A tyrosine on a helix of endoribonuclease YbeY from Planctomycetia marks the site addressed by this antibody Fv. Beside it lies a hydrophobic patch bordered by an arginine and several acidic side chains. All structures and binding effects described here are computed, not measured.

Target sequence: MNPTDDQDLEFEDEAEGPPLEDFEVDVSDSQTHVPIDPQAARRLVETVLRGEGVAAASISLAFVDDPTIHRVNREYLDHDEPTDVISFVLSDEGDDRLSGELVVSTQTAARVASEVGAEPWNEVALYLVHGLLHLCGCDDLDEASAAEMRAREAAALARAGLANPFPLAAGPRPAP

Starting Fv: VH: QVQLQESGPGLVKPSETLSLTCTVSGFSISGSAWHWVRQAPGKGLEWLGVITSSGSTAYNTPFTSRLTISVDTSKNQFSLKLSSVTAADTAVYYCARQPNIGIKHWGQGTLVTVSS VL: EIVLTQSPDFQSVTPKEKVTITCRASQSDGFFLHWYQQKPDQSPKLLIKHASTLQSGIPSRFSGSGSGTDFTLTINSLEAEDAATYYCQQSLLSSVTFGQGTKLEIK

Predicted complex (target, then binder):
């Protein structure tokens, strides 16, 4: 095509609908045990994931009470164990976009925070960081991986400017 | 991108077994719950059953004696078998993925007609 | 086991109207209550999760509310492309159910 028929003057096909943002975060809040600021939760997710080298993610956060998370744990994971956060990994390794859902018990967070003298939001944030690290491929199945998880939690909370409530326990406490 | 595609015979004779396969691409079949849902012509959605990431199944009560849902991880597929079909089993059959709380991804659906 | 009853079964509506669809559950838990849209000859599409959480990519004219056994899907300022059948769903894996559906037509 010659310059007078310049193809750059033709409209390019426009993308259908708006492009996804680098970090999309849904927040569902169905409880009253800990006040949740959705924007603070979104900022925490971005801070943690960027610190883990994640460039794009779609994350769903659900804040629930103890009865609800116990039903989720039983129905979806066949576990009859106490739980504070459940992670659903929705993406495979190598996908260009990390995808997952976290279900967090704010009732458990409020109780534990009261026991250890921490701010309830910092306990919720610890559960969120723990779940996000699982989505990133971290586990805590043995002593070495558990120690690595604790270190990465501490680093993530520090980057977010939040105190880490884990060391405040008077004695041994279960990891989230 | 997750894609689900139903496949199988579109015509099944009464008293025989309806057999469908859902082929999943874009994600491993492990790690999600996988549903079969049907819709008779002009009617609403009817849940048939689910197979979970742990391999457990749950079936809608009217179908417990006739329905089997299974998974083949090596082929990234899950399947439906519905025995002893009648004309009342004529429907569009959907496979669907529940990655978390809520069914999010649906196949296009395949019409199965039960006729002599 | 769990029965979801929607109302109305059918509604003929004018664009820009506010539309309200209800779902009554025989047992309660909004966390497991979801809303789907099915346009003619299409697969269902998740609109709202956990009774009130709007899914990414769904227009803000859709909203959900409710607690206990009574749930509502609202479409503020209906658009022509909203002509569809809407289903509520209870998603407990041991007893997944759909409501019977509510069909909206545009006048």
């Amino acid at each position: 095509m010659n310059p007078t028929d310049d193809q750059d003057l033709e409209f390019e096909d426009e993308a259908e609908g708006p492009p996804l943002e680098d970090f999309e975060v849904d927040v569902s809040d169905s409880q009253t045990h800990v006040p949740i600021d959705p924007q603070a939760a979104r900022r925490l997710v971005e801070t943690v994931l960027r610190g883990e080298g994640v460039a794009a993610a779609s994350i769903s956060l659900a804040f629930v009470d103890d009865p609800t998370i116990h039903r989720v744990n039983r129905e979806y994971l066949d576990h009859d164990e106490p739980t504070d956060v459940i992670s659903f990994v929705l993406s495979d390794e190598g996908d260009d976009r990390l995808s997952g859902e976290l279900v967090v018990s704010t009732q458990t967070a409020a109780r534990v925070a009261s026991e250890v003298g921490a701010e309830p939001w910092n306990e919720v944030a610890l559960y969120l960081v723990h779940g996000l690290l699982h989505l990133c491929g971290c586990d805590d199945l043995d002593e070495a991986s558990a120690a690595e998880m604790r270190a990465r939690e501490a680093a993530a909370l520090a980057r977010a400017g939040l105190a880490n409530p884990f060391p405040l326990a008077a004695g041994p406490r279960p990891a989230p | 991108q997750v894609q689900l595609q139903e496949s199988g015979p579109g015509l099944v004779k009464p008293s025989e077994t309806l057999s469908l396969t859902c082929t999943v691409s874009g994600f491993s079949i492990s790690g999600s719950a996988w549903h079969w849902v049907r819709q008779a012509p002009g009617k609403g959605l009817e849940w048939l059953g689910v197979i979970t990431s742990s391999g457990s199944t749950a079936y809608n009560t009217p179908f417990t004696s006739r329905l089997t849902i299974s998974v083949d991880t090596s082929k990234n597929q899950f399947s439906l078998k519905l025995s002893s079909v009648t004309a009342a089993d004529t429907a569009v059959y959907y496979c669907a993925r529940q990655p978390n709380i809520g069914i999010k991804h649906w196949g296009q659906g395949t019409l199965v007609t039960v006729s002599s | 086991e769990i029965v979801l009853t929607q109302s109305p079964d059918f509604q003929s509506v004018t664009p820009k109207e506010k539309v309200t669809i209800t779902c009554r559950a025989s047992q309660s838990d909004g966390f497991f209550l979801h809303w789907y849209q099915q346009k003619p000859d299409q697969s269902p599409k998740l609109l709202i999760k956990h009774a009130s959480t709007l899914q990414s990519g769904i227009p803000s004219r859709f909203s959900g509310s409710g607690s206990g056994t009574d749930f509502t899907l609202t479409i503020n300022s209906l658009e022509a492309e909203d002509a569809a059948t809407y289903y509520c769903q209870q998603s407990l894996l041991s007893s997944v159910t759909f409501g019977q559906g509510t069909k909206l037509e545009i006048k």

The prefixes H: and L: denote the binder's heavy and light chains, and unprefixed residues belong to the target. Numbering is sequential along each chain.

Step 1 is L:p.Asp29Thr + L:p.Ser56Asn. The CDR-L1 aspartate forms a salt bridge with Arg71, and the CDR-L2 serine hydrogen-bonds to Glu24. The variant is predicted to be a far weaker binder than the starting design. It has no reliable pose, but losing the charge opposite Arg71 is a plausible cause.

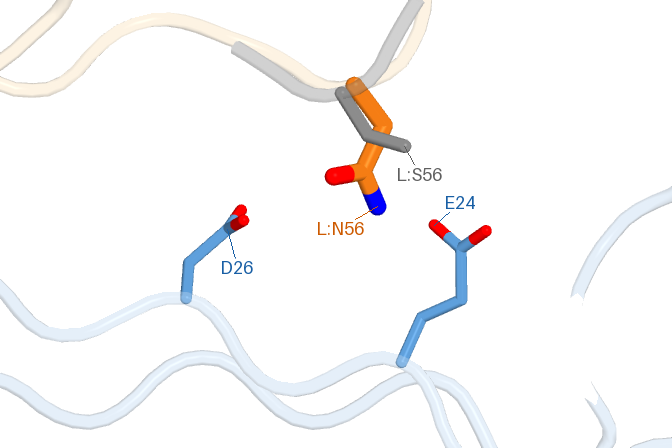
L:p.Ser56Asn near Glu24 and Asp26, overlaid on the earlier pose, with the old side chain gray, the new one orange and target residues blue. Each close-up shows one of several predicted models, with close polar atoms joined by dashes; only those that persist from model to model count as bonds in the text.

Step 2, H:p.Ser28Asp + L:p.Ser56Gly, replaces a CDR-H1 serine without lasting contacts and the serine bonded to Glu24. Predicted binding afterwards is weaker. The pose is uncertain, although glycine necessarily lacks the hydroxyl that reaches Glu24.

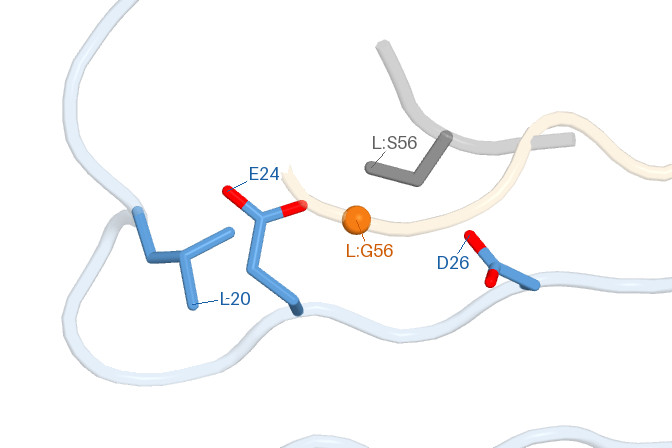
L:p.Ser56Gly with Leu20, Glu24 and Asp26.

Step 3 is H:p.Gly31Tyr + H:p.Asn100Ile + L:p.Asp29Gln. The glycine has no regular partner, the CDR-H3 asparagine rests against Phe88 and Leu90 and hydrogen-bonds to Glu101, and the aspartate pairs with Arg71. Carrying these substitutions, the Fv is expected to bind far worse than the start. It cannot be placed reliably, perhaps because both Glu101 and Arg71 lose a complementary partner.

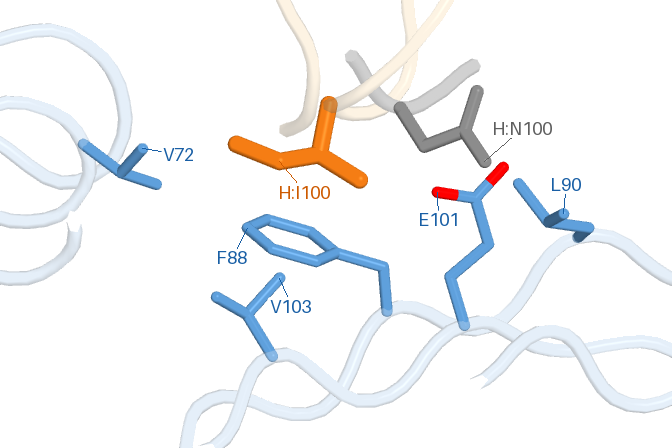
H:p.Asn100Ile with Phe88, Leu90 and Glu101.

Step 4, H:p.Thr52Ser + H:p.Asn100Ser + L:p.Leu92Asp, changes the same asparagine, an unengaged CDR-H2 threonine and a CDR-L3 leucine lying against Glu75. When these are introduced, predicted binding improves, and all three are carried forward. H:Ser100 retains Phe88 and the Glu101 bond, H:Ser52 stays unengaged, and L:Asp92 only grazes Arg71 and Glu75. Light-chain contacts with Glu24 and Tyr76 are lost, so the contacts do not readily explain the gain.

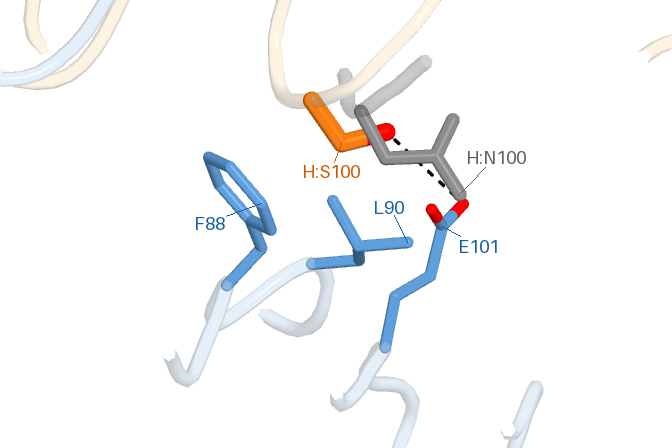
H:p.Asn100Ser with Phe88, Leu90 and Glu101.

Step 5, H:p.Ser100Arg + L:p.Ser94Asp, replaces the serine at Phe88 and Glu101 and a CDR-L3 serine currently without a stable contact. The variant is modelled as a far weaker binder than the best design so far. No dependable pose emerges; arginine may be too bulky here, or Glu75 may repel the aspartate.

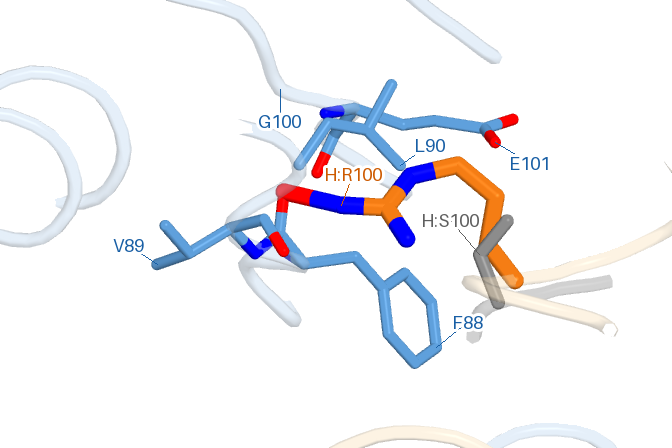
H:p.Ser100Arg with Phe88, Leu90 and Glu101.

Step 6 is H:p.His35Tyr + L:p.Phe31Tyr + L:p.Ser91Gln. The histidine makes no lasting target contact, the CDR-L1 phenylalanine covers Ala62, Val64 and Thr68, and the CDR-L3 serine brushes Arg71. Computed binding afterwards is far weaker. With the pose unresolved, crowding or a hydroxyl on the nonpolar patch are only possible causes.

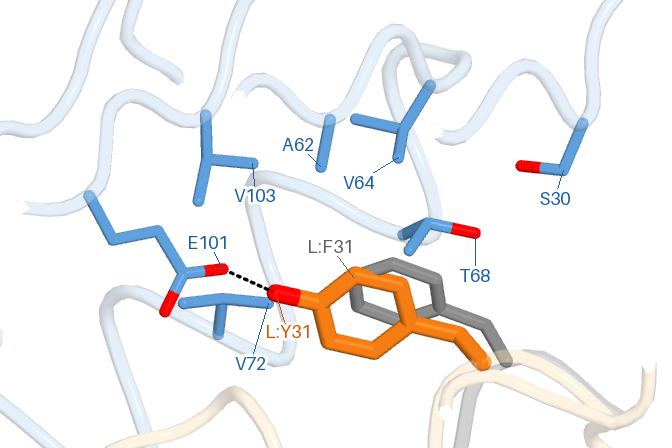
L:p.Phe31Tyr with Ala62, Val64, Thr68 and Val72.

Step 7, H:p.Lys104Tyr + L:p.Ser91Asn, changes that serine and a CDR-H3 lysine with no stable partner. Carrying both, the Fv is predicted to bind better, and it becomes the best design so far. The pose shifts, H:Tyr104 hydrogen-bonds to Glu101, and L:Asn91 and H:Ile101 gain backbone hydrogen bonds with Tyr76. L:Lys49 now bonds to Ser60, and L:His50 to Glu101. This wider polar network probably helps, though neither substitution can be credited alone.

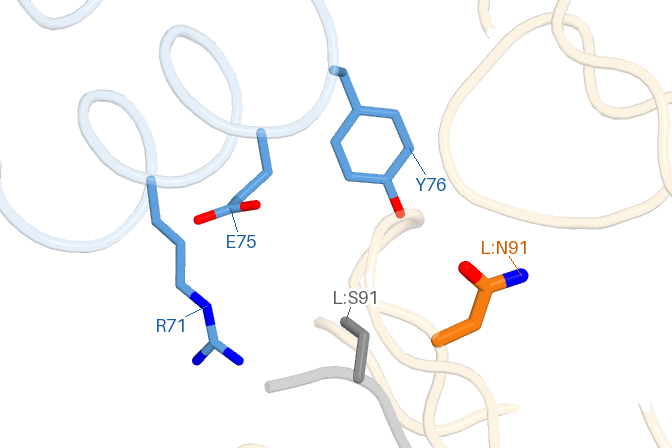
L:p.Ser91Asn with Arg71, Glu75 and Tyr76.

Step 8 is H:p.Ser56Met + L:p.Asp92Arg. The CDR-H2 serine hydrogen-bonds to Asp78, and the aspartate now forms a salt bridge with Arg71 despite nearby Glu75. When the pair is introduced, predicted binding is greatly weakened. The pose is unreliable, and a positive charge facing Arg71 is a likely liability.

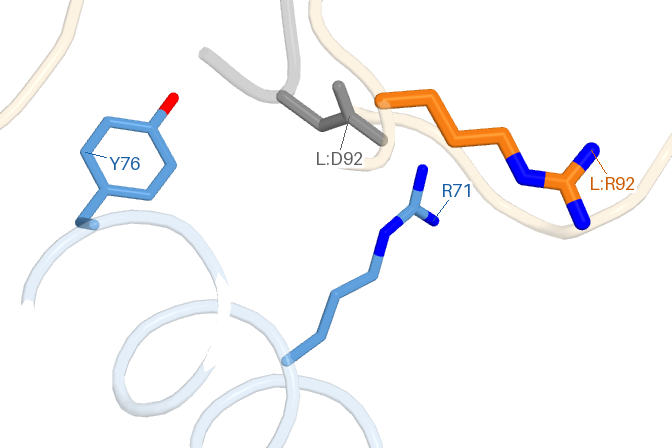
L:p.Asp92Arg overlaid on the earlier pose, with Arg71 and Tyr76.

Step 9, H:p.Ser52Ile + H:p.Gln98Leu, replaces a serine that skims Asp78 and a CDR-H3 glutamine hydrogen-bonded to Tyr76. The variant is expected to be a far weaker binder. Its placement is uncertain, but two hydrocarbon side chains may suit these polar neighbours poorly.

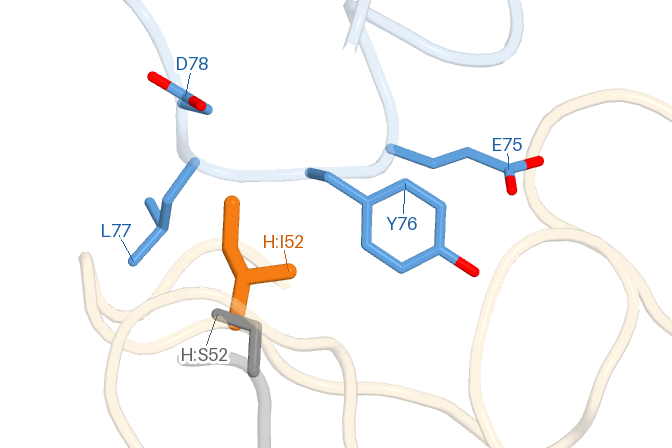
H:p.Ser52Ile with Glu75, Tyr76, Leu77 and Asp78.

Step 10 is H:p.Ser54Glu + L:p.Phe31Tyr. The CDR-H2 serine bonds to Asp78, and the phenylalanine covers Ala62, Val64, Thr68 and Val72. Modelled binding afterwards is weaker. H:Glu54 finds no partner, L:Tyr31 loses Ala62, and H:Ile101 loses Val72 and Tyr76. Repulsion from Asp78 and disturbed hydrophobic packing could both contribute.

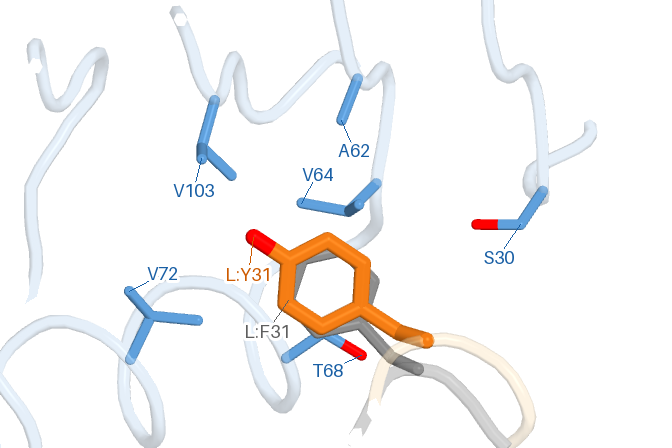
L:p.Phe31Tyr with Ala62, Val64, Thr68 and Val72.

Step 11 is H:p.Phe27His + H:p.Ile101Tyr + L:p.Asp92Ala. The CDR-H1 phenylalanine lies along the target's Leu90–Asp92 loop, the isoleucine meets Val72, Tyr76 and Phe88, and L:Asp92 pairs with Arg71. Carrying these, the Fv is predicted to bind far worse. H:His27 keeps only target Asp92, H:Tyr101 trades Val72 for Glu101 and Val103, and L:Ala92 cannot form the salt bridge. H:Gln98 and L:His50 also lose their hydrogen bonds, and new CDR-L3 contacts with Glu75 apparently fail to compensate.

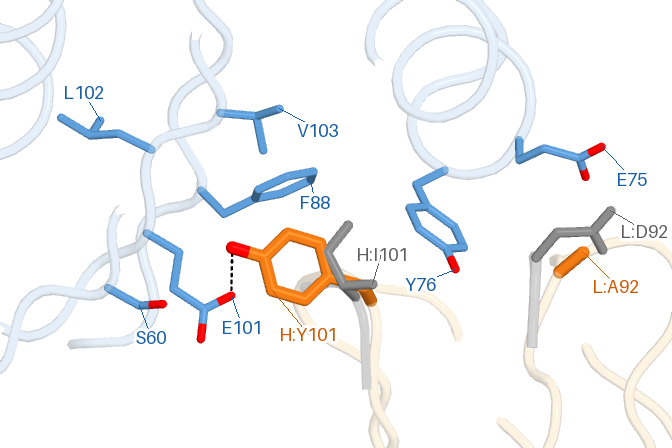
H:p.Ile101Tyr + L:p.Asp92Ala with Glu75, Tyr76, Phe88, Glu101 and Val103.

Step 12, H:p.Ser100Gly + H:p.Tyr104Arg + L:p.Asp29Val, replaces two hydrogen-bond partners of Glu101 and a salt-bridge partner of Arg71. When these are introduced, computed binding is sharply weakened. No trustworthy pose results, possibly because polar anchors on both chains disappear together.

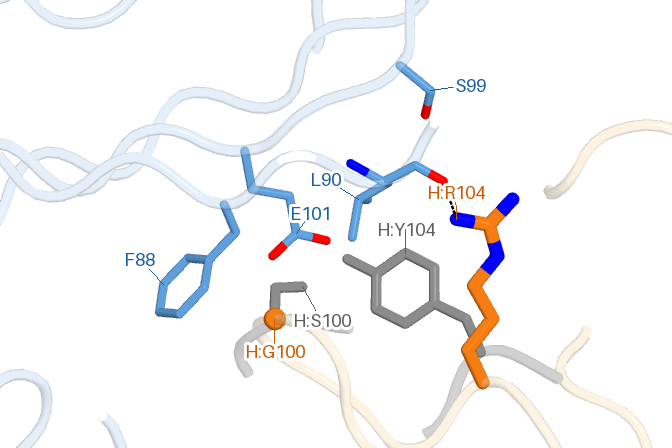
H:p.Ser100Gly + H:p.Tyr104Arg with Phe88, Leu90 and Glu101.

Step 13 is H:p.Pro99Tyr + H:p.Tyr104Lys + L:p.Phe32Trp. The proline sits against Leu90, the tyrosine bonds to Glu101, and the phenylalanine contacts Thr68, Arg71 and Val72. The variant is predicted to be a far weaker binder. Its pose is undetermined; the larger rings may not fit, and the lysine reverses part of step 7.

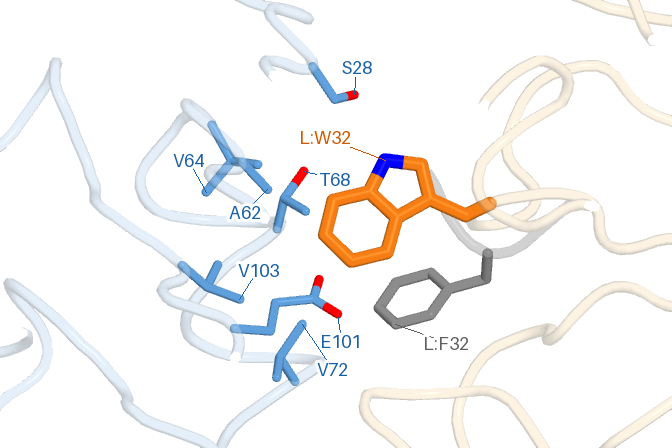
L:p.Phe32Trp with Val64, Thr68, Val72 and Val103.

Step 14 is H:p.Ser28Lys + H:p.Gln98Leu. The serine now has a backbone hydrogen bond with target Asp92, and the glutamine bonds to Tyr76. Predicted binding afterwards is far weaker. In a different pose, H:Lys28 lies along Leu90–Asp92 and bonds to Leu90 backbone to backbone, while H:Leu98 is disengaged. The leucine is shared with step 9, which makes it a suspect, though it is never tested alone.

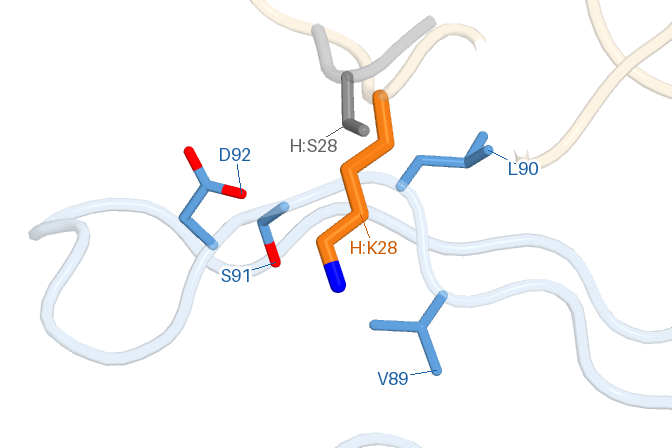
H:p.Ser28Lys with Leu90, Ser91 and Asp92, the old binder overlaid on the new pose.

Step 15, H:p.Arg97Lys + H:p.Gly102Ala, alters two CDR-H3 residues: an arginine bonded to the Leu90 backbone and a glycine without a lasting contact. Carrying both, the Fv is expected to bind better than the best design so far, and both are kept. H:Lys97 only grazes Leu90, H:Ala102 gains no partner, and H:Ile101 loses its backbone bond with Tyr76. The contacts do not explain the gain, although alanine might stiffen the loop.

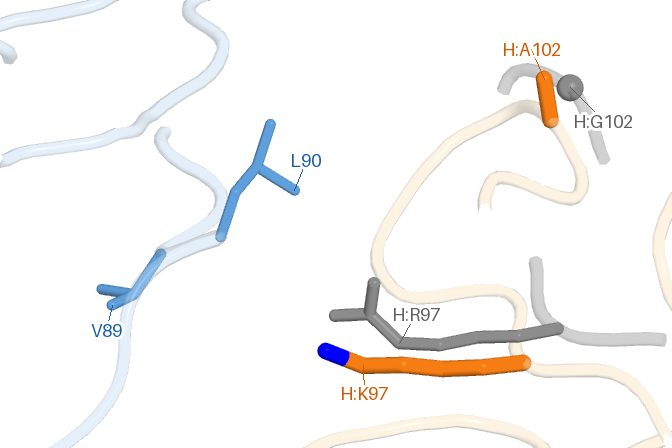
H:p.Arg97Lys + H:p.Gly102Ala with Val89 and Leu90.

Step 16 is L:p.Lys49Arg + L:p.Thr53Ile + L:p.Asp92Glu. The framework lysine bonds to Ser60, the CDR-L2 threonine touches Asp26, and the aspartate pairs with Arg71. When these are introduced, predicted binding is essentially unchanged, and they are not kept. L:Arg49 adds salt bridges with Asp26 and Glu101, L:Ile53 adds Ser28, L:Glu92 retains Arg71, and CDR-H2 engages Asp78 further. Bonds lost from L:Ser56 to Glu24 and from L:Leu93 to Tyr76 may offset these gains.

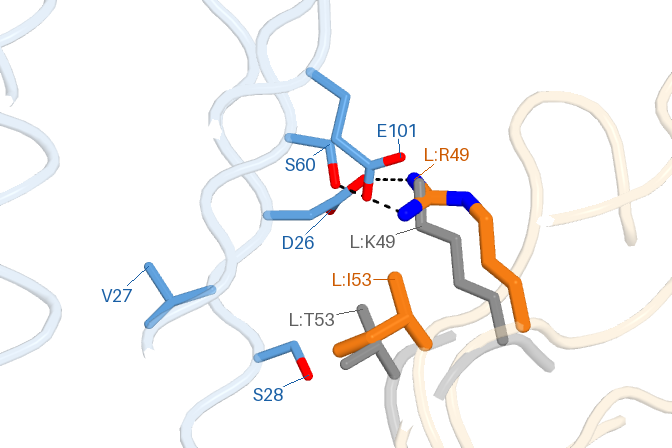
L:p.Thr53Ile + L:p.Lys49Arg with Asp26, Ser28, Ser60 and Glu101.

The best design overall combines steps 4, 7 and 15. It is predicted to bind far better than the start, with a confidently modelled interface.

Final Fv: VH: QVQLQESGPGLVKPSETLSLTCTVSGFSISGSAWHWVRQAPGKGLEWLGVISSSGSTAYNTPFTSRLTISVDTSKNQFSLKLSSVTAADTAVYYCAKQPSIAIYHWGQGTLVTVSS VL: EIVLTQSPDFQSVTPKEKVTITCRASQSDGFFLHWYQQKPDQSPKLLIKHASTLQSGIPSRFSGSGSGTDFTLTINSLEAEDAATYYCQQNDLSSVTFGQGTKLEIK

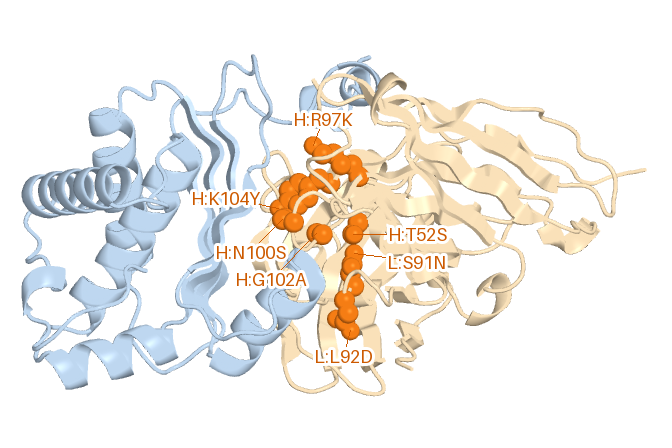
The final complex, with the target pale blue, the binder pale orange and side chains that differ from the start as orange spheres.

The predictions favor a hydrophobic centre, with H:Ile101 on Val72, Tyr76 and Phe88, and L:Phe31 and L:Phe32 around Thr68 and Val72. H:Pro99, H:Tyr104 and H:Phe27 cover the Leu90–Asp92 loop, the tyrosine ending against Leu90 rather than bonded to Glu101. Around this centre they favor acidic side chains at L:29 and L:92 facing Arg71, a small hydrogen-bond donor at H:100 for Glu101, serine at H:54 for Asp78, and CDR-L3 backbone bonds with Tyr76 at L:Asn91 and L:Leu93. H:Lys97 and H:Ala102 are favored as a pair despite little direct contact.

They disfavor removing either acid opposite Arg71, placing bulky residues or glycine at H:100, putting leucine at H:98, and enlarging the central hydrophobic side chains. Because every step combines substitutions, each preference for a single position remains an inference.